The target is the methylated-DNA--protein-cysteine methyltransferase from Bacteroidales.

Target sequence: MEDKTNVIKIQRYHSPCGDLMLGSLEDKLCLCDWAAESHRDIVDRRLRKVLKAGYEESTSDVIQEAMSQLDEYFNGERTVFEVPLLFVGTEFQKSVWYKLLEIPYGSTVSYGELAKQLDLPKAVRAVAAANGANAISIFAPCHRVIGSNRTLVGYGGGLSAKKRLLDLELNGKPLL

Starting binder, a 64-residue minibinder: QSEELQRLYSMYRELLRWLRDFEKDEIEMENEKGSPIVKELIRKDKEQIKEELAELEAEIAELQ

Predicted starting complex, target first:
Amino acid sequence: MEDKTNVIKIQRYHSPCGDLMLGSLEDKLCLCDWAAESHRDIVDRRLRKVLKAGYEESTSDVIQEAMSQLDEYFNGERTVFEVPLLFVGTEFQKSVWYKLLEIPYGSTVSYGELAKQLDLPKAVRAVAAANGANAISIFAPCHRVIGSNRTLVGYGGGLSAKKRLLDLELNGKPLL
Amino acid sequence: QSEELQRLYSMYRELLRWLRDFEKDEIEMENEKGSPIVKELIRKDKEQIKEELAELEAEIAELQ
């Protein structure tokens, strides 16, 4: 019998690209993921298991700050996020997600380039899977990783959301 | 099938795809000198994926 002693506070955010679920634990954002995609089931399972936590529909100071920064981002007014993040995953997954934080707004890298930066040039598929497992979309900018476009497997928000986020960043067109 | 069973199957298929991708990459890495530490991280991830698949199999079996 699992003993769940932690509570992840979750709240829905209505973005121009689709609904996001934001989640926090102890003043850190641990979830920002697309509400309608099946990708969320794996993310939710991992968060609950690793953090020994259930979800509670509520809000927190960090969720409110994240929502404020997302408003600015979608309005084209913010290029850098300043919300504390809690990455939940394996050491390999975290190594990938921390590398994502180094990709500047308005820039992209290929999956192969990301794999090379991790000293794993032959592990492109594993890197893509870890990129797709990202629970904190936008703040950890998995959408900035691209491939030959025929191998975009691993983006949980779908290709439409990814394209719209990149259009915002590359062309400066507000989505709000 | 119930919506819960469909969600479990969906997760199972996605994790199985990840496992196959990790296996393909391991084959390609076998012919290269690389960091032993980073290769070990890939192996540990693959083992965790296998554990999660086994857990999902048990949950699916319980609902059928």

Every structure and every binding effect described here was computed; none was measured.

## Step 1: V38R

This step swapped V38, near the start of the binder's second helix, for arginine. V38R was predicted to help binding, by a clear margin, and it was carried into the working design. The old valine had packed only on the target's L120. The arginine kept that contact, reached the neighboring D119 as well, and formed a salt bridge with it. The likely reason is charge: a positive side chain suits a spot beside an aspartate, and the arginine is long enough to keep touching the leucine too.

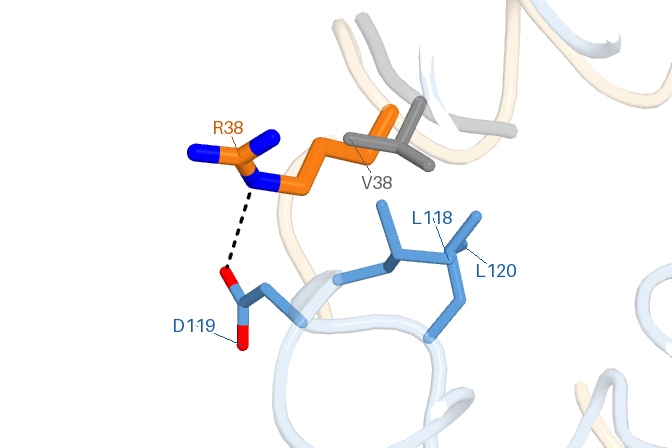
Close-up of V38R, with the old side chain in gray, the new one in orange and the target's L118, D119 and L120 in blue. Here and below, any dashes link polar atoms that lie close in one sampled model; the text follows the consensus of the predictions, so the two can differ.

## Step 2: D45Q

Here D45, in the middle of the second helix, became glutamine. As far as binding the target goes, the swap was predicted to be neutral, so the working design kept its aspartate. D45 had hydrogen-bonded to the target's T90 and packed on T90 and F92. Q45 did all of that and also touched Q93. Both side chains are polar and can hydrogen-bond, which probably explains the tie; the negative charge itself seems to matter little here.

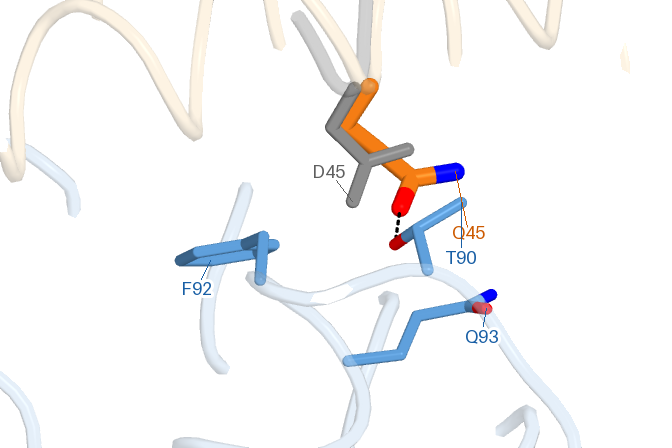
Close-up of D45Q beside the target's T90, F92 and Q93.

## Step 3: E55A

The swap was E55, further along the second helix, to alanine. In this model it appeared to leave the binder no better or worse at binding the target, and it was not kept. That is a little surprising on paper, because E55 had formed salt bridges with the target's R45 and K49, and A55 only grazed R45. One plausible reading is that the charge was partly redundant: the binder's E59, one helical turn on, also pairs with R45 in the starting model.

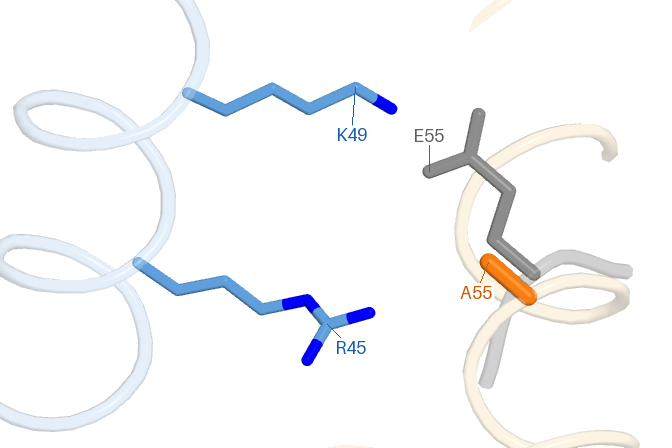
Close-up of E55A beside the target's R45 and K49.

## Step 4: D25S

This step put serine in place of D25, on the first helix. For this binder, the swap was predicted to hinder binding, and the working design stayed as it was. D25 had been a busy residue: it packed on the target's A123 and R125, formed a salt bridge with R125, and its side chain hydrogen-bonded to the backbone of V124, R125 and A126. S25 held on to A123 and the hydrogen bond to A126's backbone, but lost the rest. The binder's E28 also lost its salt bridge with R125, while M29 picked up A123. Losing negative charge beside an arginine is the probable cost.

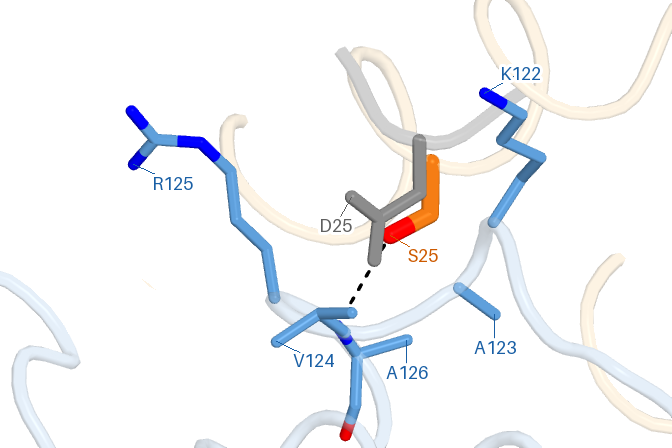
Close-up of D25S beside the target's K122, A123, V124, R125 and A126.

## Step 5: F22Y

F22, on the first helix, was exchanged for tyrosine. The swap was predicted not to matter for binding, and phenylalanine stayed. Both residues packed on the target's F92 and A126, with no contact gained or lost. Tyrosine is phenylalanine plus a hydroxyl, so the aromatic ring that makes these contacts was preserved, and the added polar group seems to have brought neither a partner nor a penalty.

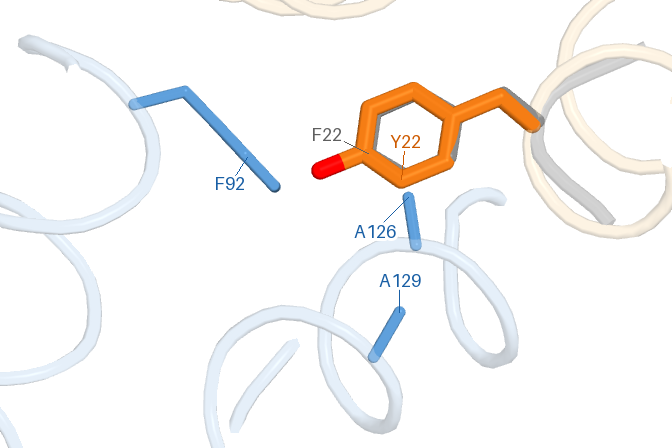
Close-up of F22Y beside the target's F92, A126 and A129.

## Step 6: L56I

This step turned L56, toward the end of the second helix, into isoleucine. As far as binding the target goes, it was predicted to be neutral, and the leucine remained. L56 had packed against the target's R45, and I56 did the same. The two side chains are equally greasy and contain the same atoms in a different branching pattern, so a tie is what simple chemistry would suggest.

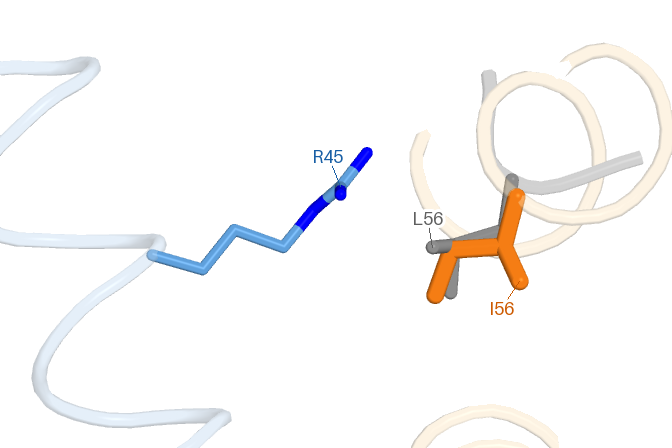
Close-up of L56I beside the target's R45.

## Step 7: W18P

W18, midway along the first helix, was replaced by proline. In this model the swap appeared to leave the binder worse at binding the target, and it was dropped. The tryptophan had packed on the target's A129 and A133. P18 made only marginal contact with A129 and none with A133. The binder's E14 gained a hydrogen bond to the target's S38, which evidently did not make up the difference. Proline is both much smaller than tryptophan and a poor fit inside a helix; either could be to blame, and this swap alone cannot separate them.

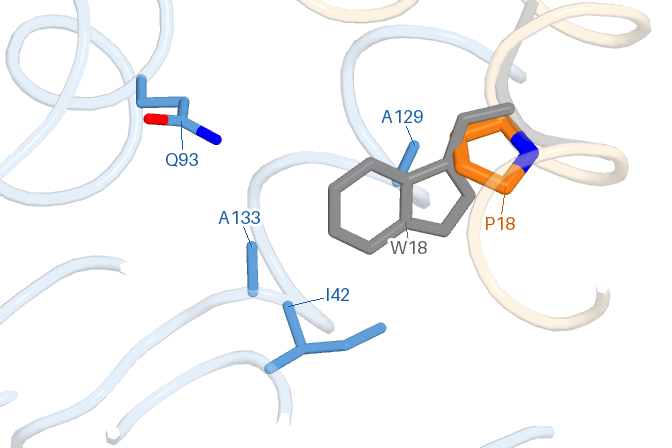
Close-up of W18P, with the target's I42, Q93, A129 and A133 drawn.

## Step 8: E32Q

The swap was E32, in the loop between the two helices, to glutamine. For this binder, it was predicted to be binding-neutral, and the working design kept the glutamate. E32 had rested against the target's K122, and Q32 did too. Glutamine has nearly the same size and shape but no charge, so the negative charge near that lysine was apparently contributing little.

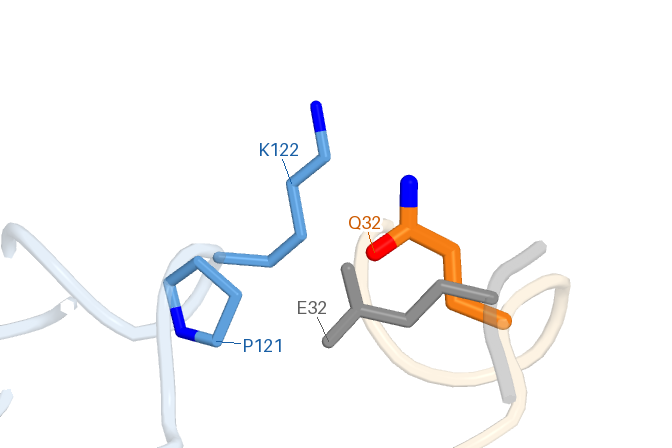
Close-up of E32Q beside the target's P121 and K122.

## Step 9: E32A

The same loop residue, E32, was swapped for alanine. This time the change was predicted to help binding, again clearly, and it was carried forward, making the working design V38R/E32A. A32 still touched the target's K122. The larger differences lay nearby: the binder's S35 packed on the target's D119 and formed a backbone-to-backbone hydrogen bond with it, and the binder's I42 added a contact with A126. M29 lost its contact with K122. Perhaps the smaller side chain let the loop settle closer to the target, though that is only an inference. It would fit the glutamine result, since glutamine removes the charge but not the bulk.

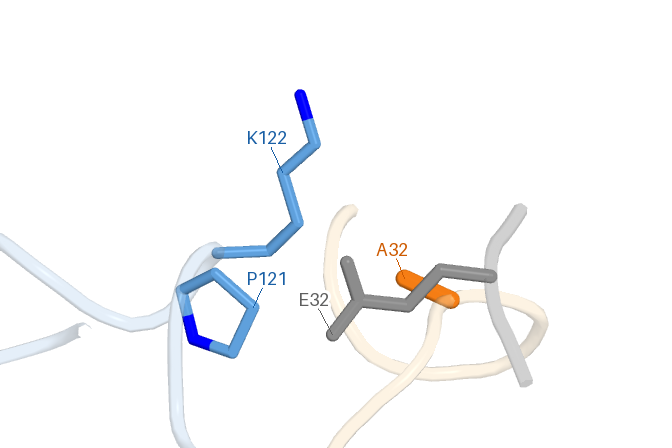
Close-up of E32A beside the target's P121 and K122.

## Step 10: W18H

W18 came up again, this time changed to histidine. As far as binding the target goes, the swap was predicted to be neutral, and tryptophan stayed. H18 kept the packing on the target's A129 but gave up A133. Histidine is smaller than tryptophan but still a flat aromatic ring, and it is tolerated within a helix. That may be why it held level where proline did not.

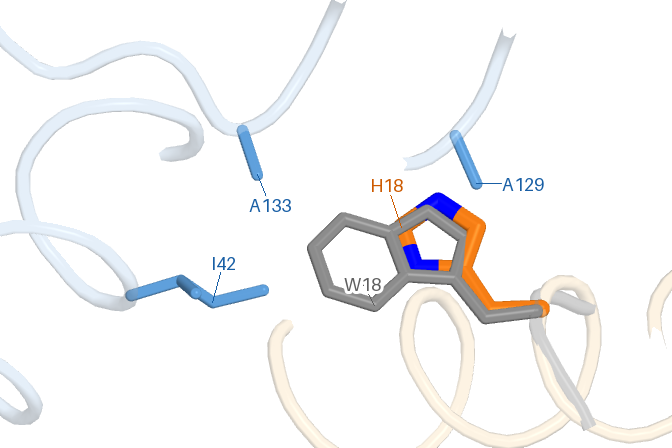
Close-up of W18H beside the target's I42, A129 and A133.

## Step 11: E28S

This step changed E28, on the first helix, to serine. In this model, it appeared to leave the binder no better or worse at binding the target, so E28 was retained. The glutamate had formed a salt bridge with the target's R125; S28 came only loosely near K122 and R125. Next to it, the binder's M29 gained packing on K122 and A123. The binder's D25 still paired with R125, so the lost charge was probably covered in part.

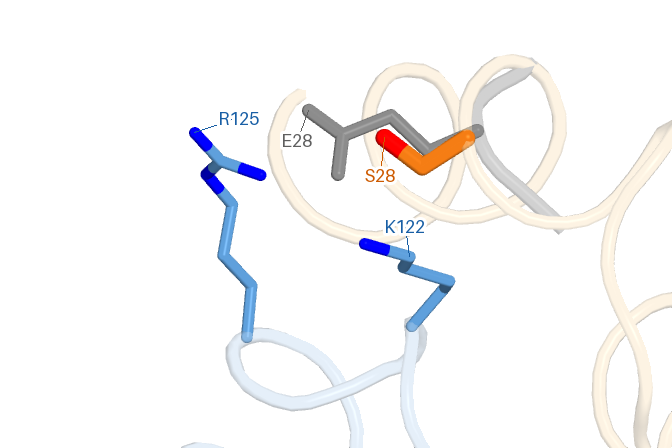
Close-up of E28S beside the target's K122 and R125.

## Step 12: D25S

D25S was tried a second time, now with alanine at position 32. For this binder, it was predicted to be binding-neutral, and the aspartate stayed. The direct losses matched those seen before: S25 kept A123 and the hydrogen bond to A126's backbone, but not the salt bridge with the target's R125 or the bonds to the backbone of V124 and R125. E28 again lost its salt bridge. What differed was that the binder's D21 now formed a salt bridge with R125, and M29 packed on K122. D21's negative charge may have stood in for the missing one, which would account for the milder result.

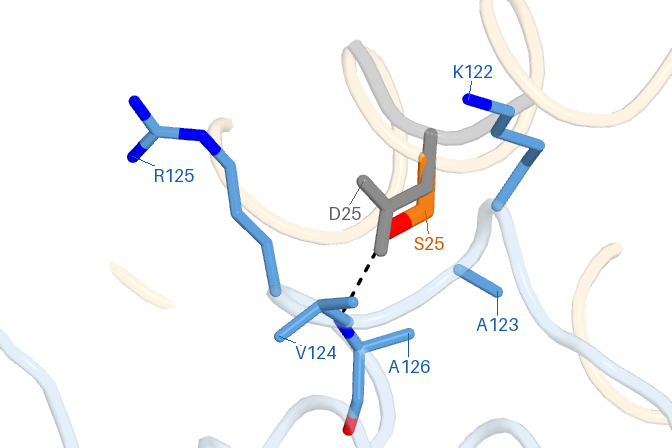
Close-up of D25S in the later working design, beside the target's K122, A123, V124, R125 and A126.

## Step 13: I42R

The swap was I42, on the second helix, to arginine. It was predicted to hurt binding badly, and the working design kept isoleucine. I42 had packed on the target's F92, L120 and A126. R42 had no lasting contact with the target, and the whole binder moved to a shifted position. The binder's F22 lost A126, E28 lost its salt bridge with R125, and A32 lost K122; new contacts from D25, E28 and M29 did not compensate. A long, charged side chain is a poor match for a greasy site like this one, which is the likeliest cause.

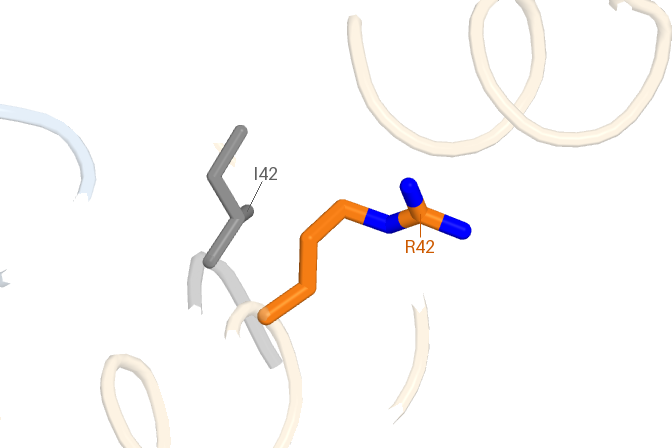
Close-up of I42R, with the old binder laid onto the new pose and no target residue near enough to be drawn.

## Step 14: Q48H

Q48, on the second helix, became histidine. As far as binding the target goes, the swap was predicted to be neutral, and it was not adopted. Q48 had hardly touched the target; H48 packed on T90. Elsewhere, the binder's M29 gained K122 and A123, while D25 lost its hydrogen bond to V124's backbone. The bulkier ring plausibly explains the new contact with T90, but a little extra packing at this edge was not predicted to improve binding.

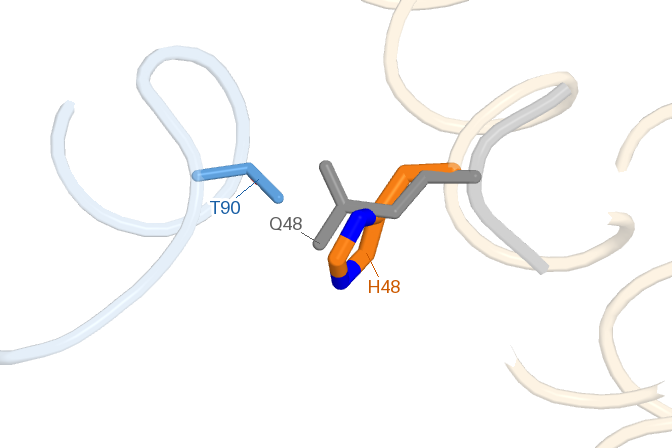
Close-up of Q48H beside the target's T90.

## Step 15: E14M

This step exchanged E14, on the first helix, for methionine. In this model, the binder appeared no better or worse at binding the target, and E14 stayed. Both side chains packed on the target's I42, and the binder's M29 gained K122 and A123. A greasy methionine might be expected to suit an isoleucine better than a glutamate does, yet no gain was predicted, and the contacts do not say why.

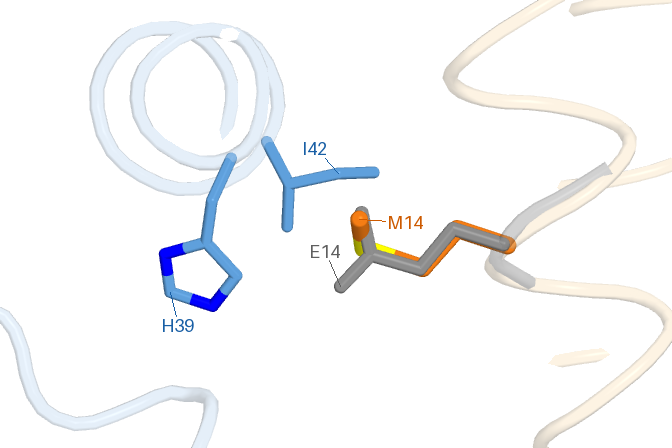
Close-up of E14M beside the target's H39 and I42.

## Step 16: D25A

D25 was swapped once more, for alanine. For this binder, the change was predicted to hinder binding severely, and D25 was kept. A25 still packed on the target's A123, but the salt bridge with R125 and every side-chain hydrogen bond to the target's backbone were gone. The binder's K24 and E28 also lost their contacts with R125, and S35 lost its backbone hydrogen bond with D119. Alanine has no polar group to offer. Serine, which kept one hydrogen bond to A126's backbone, fared better in this same background, so that polar contact probably matters.

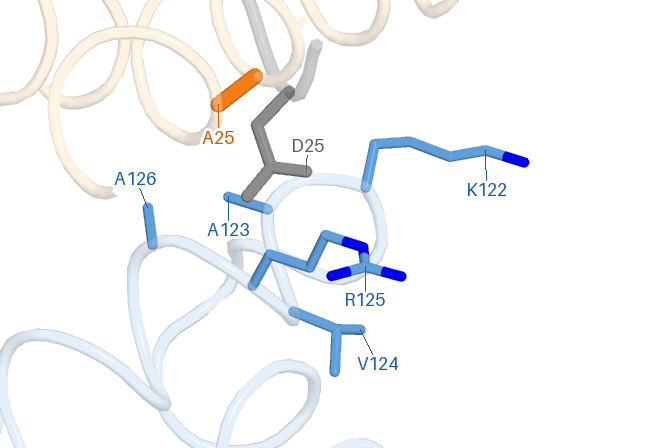
Close-up of D25A beside the target's K122, A123, V124, R125 and A126.

## Step 17: L19V

The swap was L19, on the first helix, to valine. It was predicted not to matter for binding, and leucine remained. Neither side chain touched the target. Some contacts shifted around it: the binder's F22 lost F92, D25 lost its hydrogen bond to V124's backbone, and M29 gained K122. Valine is only slightly smaller and just as greasy, so little change was to be expected from the residue itself.

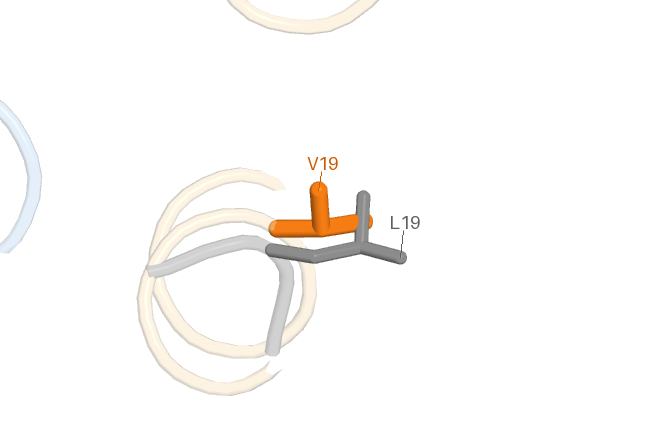
Close-up of L19V, with no target residue near enough to be drawn.

## Step 18: K24V

K24, on the first helix, gave way to valine. As far as binding the target goes, the swap was predicted to be neutral, and the lysine stayed. Both side chains packed on the target's R125. Removing a positive charge near an arginine might have been expected to help, but no benefit was predicted, so any repulsion there was probably weak.

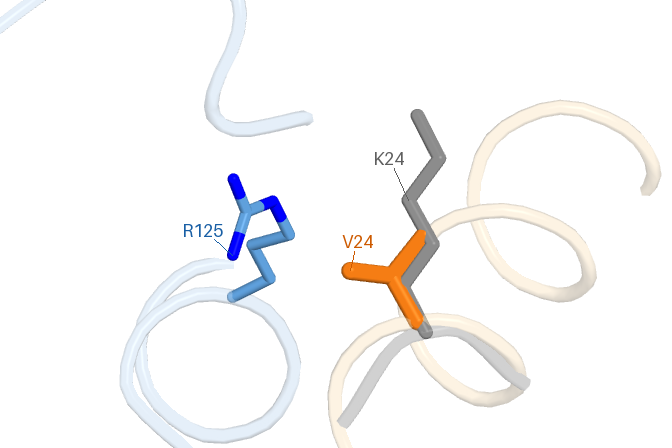
Close-up of K24V beside the target's R125.

## Step 19: Q1S

The swap was Q1, at the binder's loose front end, to serine. In this model, it appeared to leave the binder no better or worse at binding the target, and it was not adopted. Neither residue reached the target, so there was no contact to win or lose.

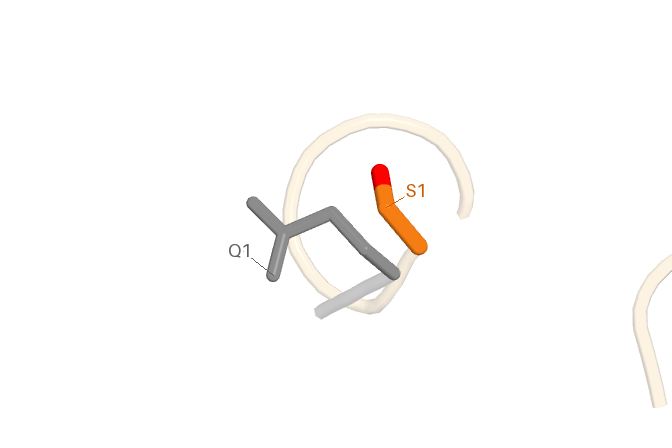
Close-up of Q1S, with no target residue near enough to be drawn.

## The final design

The best design overall was V38R/E32A, predicted to bind far better than the starting binder. In its final model, R38 packed on the target's L118 and L120 and hydrogen-bonded to L118's backbone; the salt bridge with D119 seen earlier was no longer listed, so that pairing is less certain than the arginine's place at this site.

Final binder: QSEELQRLYSMYRELLRWLRDFEKDEIEMENAKGSPIRKELIRKDKEQIKEELAELEAEIAELQ

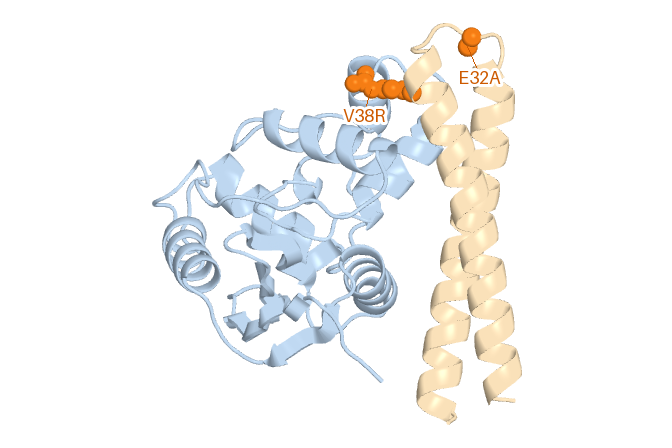
The whole final complex, with the target in pale blue, the binder in pale orange and the side chains that differ from the start as orange spheres.

## What this target wants from a binder

The predictions favor a greasy residue at binder position 42, facing the target's F92, L120 and A126; arginine there was the costliest kind of mismatch, charge in a nonpolar site. Position 22 wants an aromatic ring against F92 and A126, and phenylalanine and tyrosine served equally. Position 18 accepted tryptophan or histidine near A129, but not proline.

Position 25 wants a polar side chain that can hydrogen-bond to the target's backbone around A126. Aspartate is the safest choice, serine gave mixed results, and alanine should be avoided. Around R125, negative charge on the binder appears useful but shared, since E28 could be lost without a predicted penalty.

Near the target's L118 to L120, arginine at position 38 was favored over valine. In the loop, alanine at position 32 was favored over glutamate or glutamine, perhaps because it is small. Positions 45, 55 and 56 tolerated the single conservative or shortening swap each received, so they leave some room for change. The acids facing R45 and K49 suit those positive residues, but only E55 was tested, and removing all of them together could be a different matter. Whether any of this holds for real molecules remains to be measured.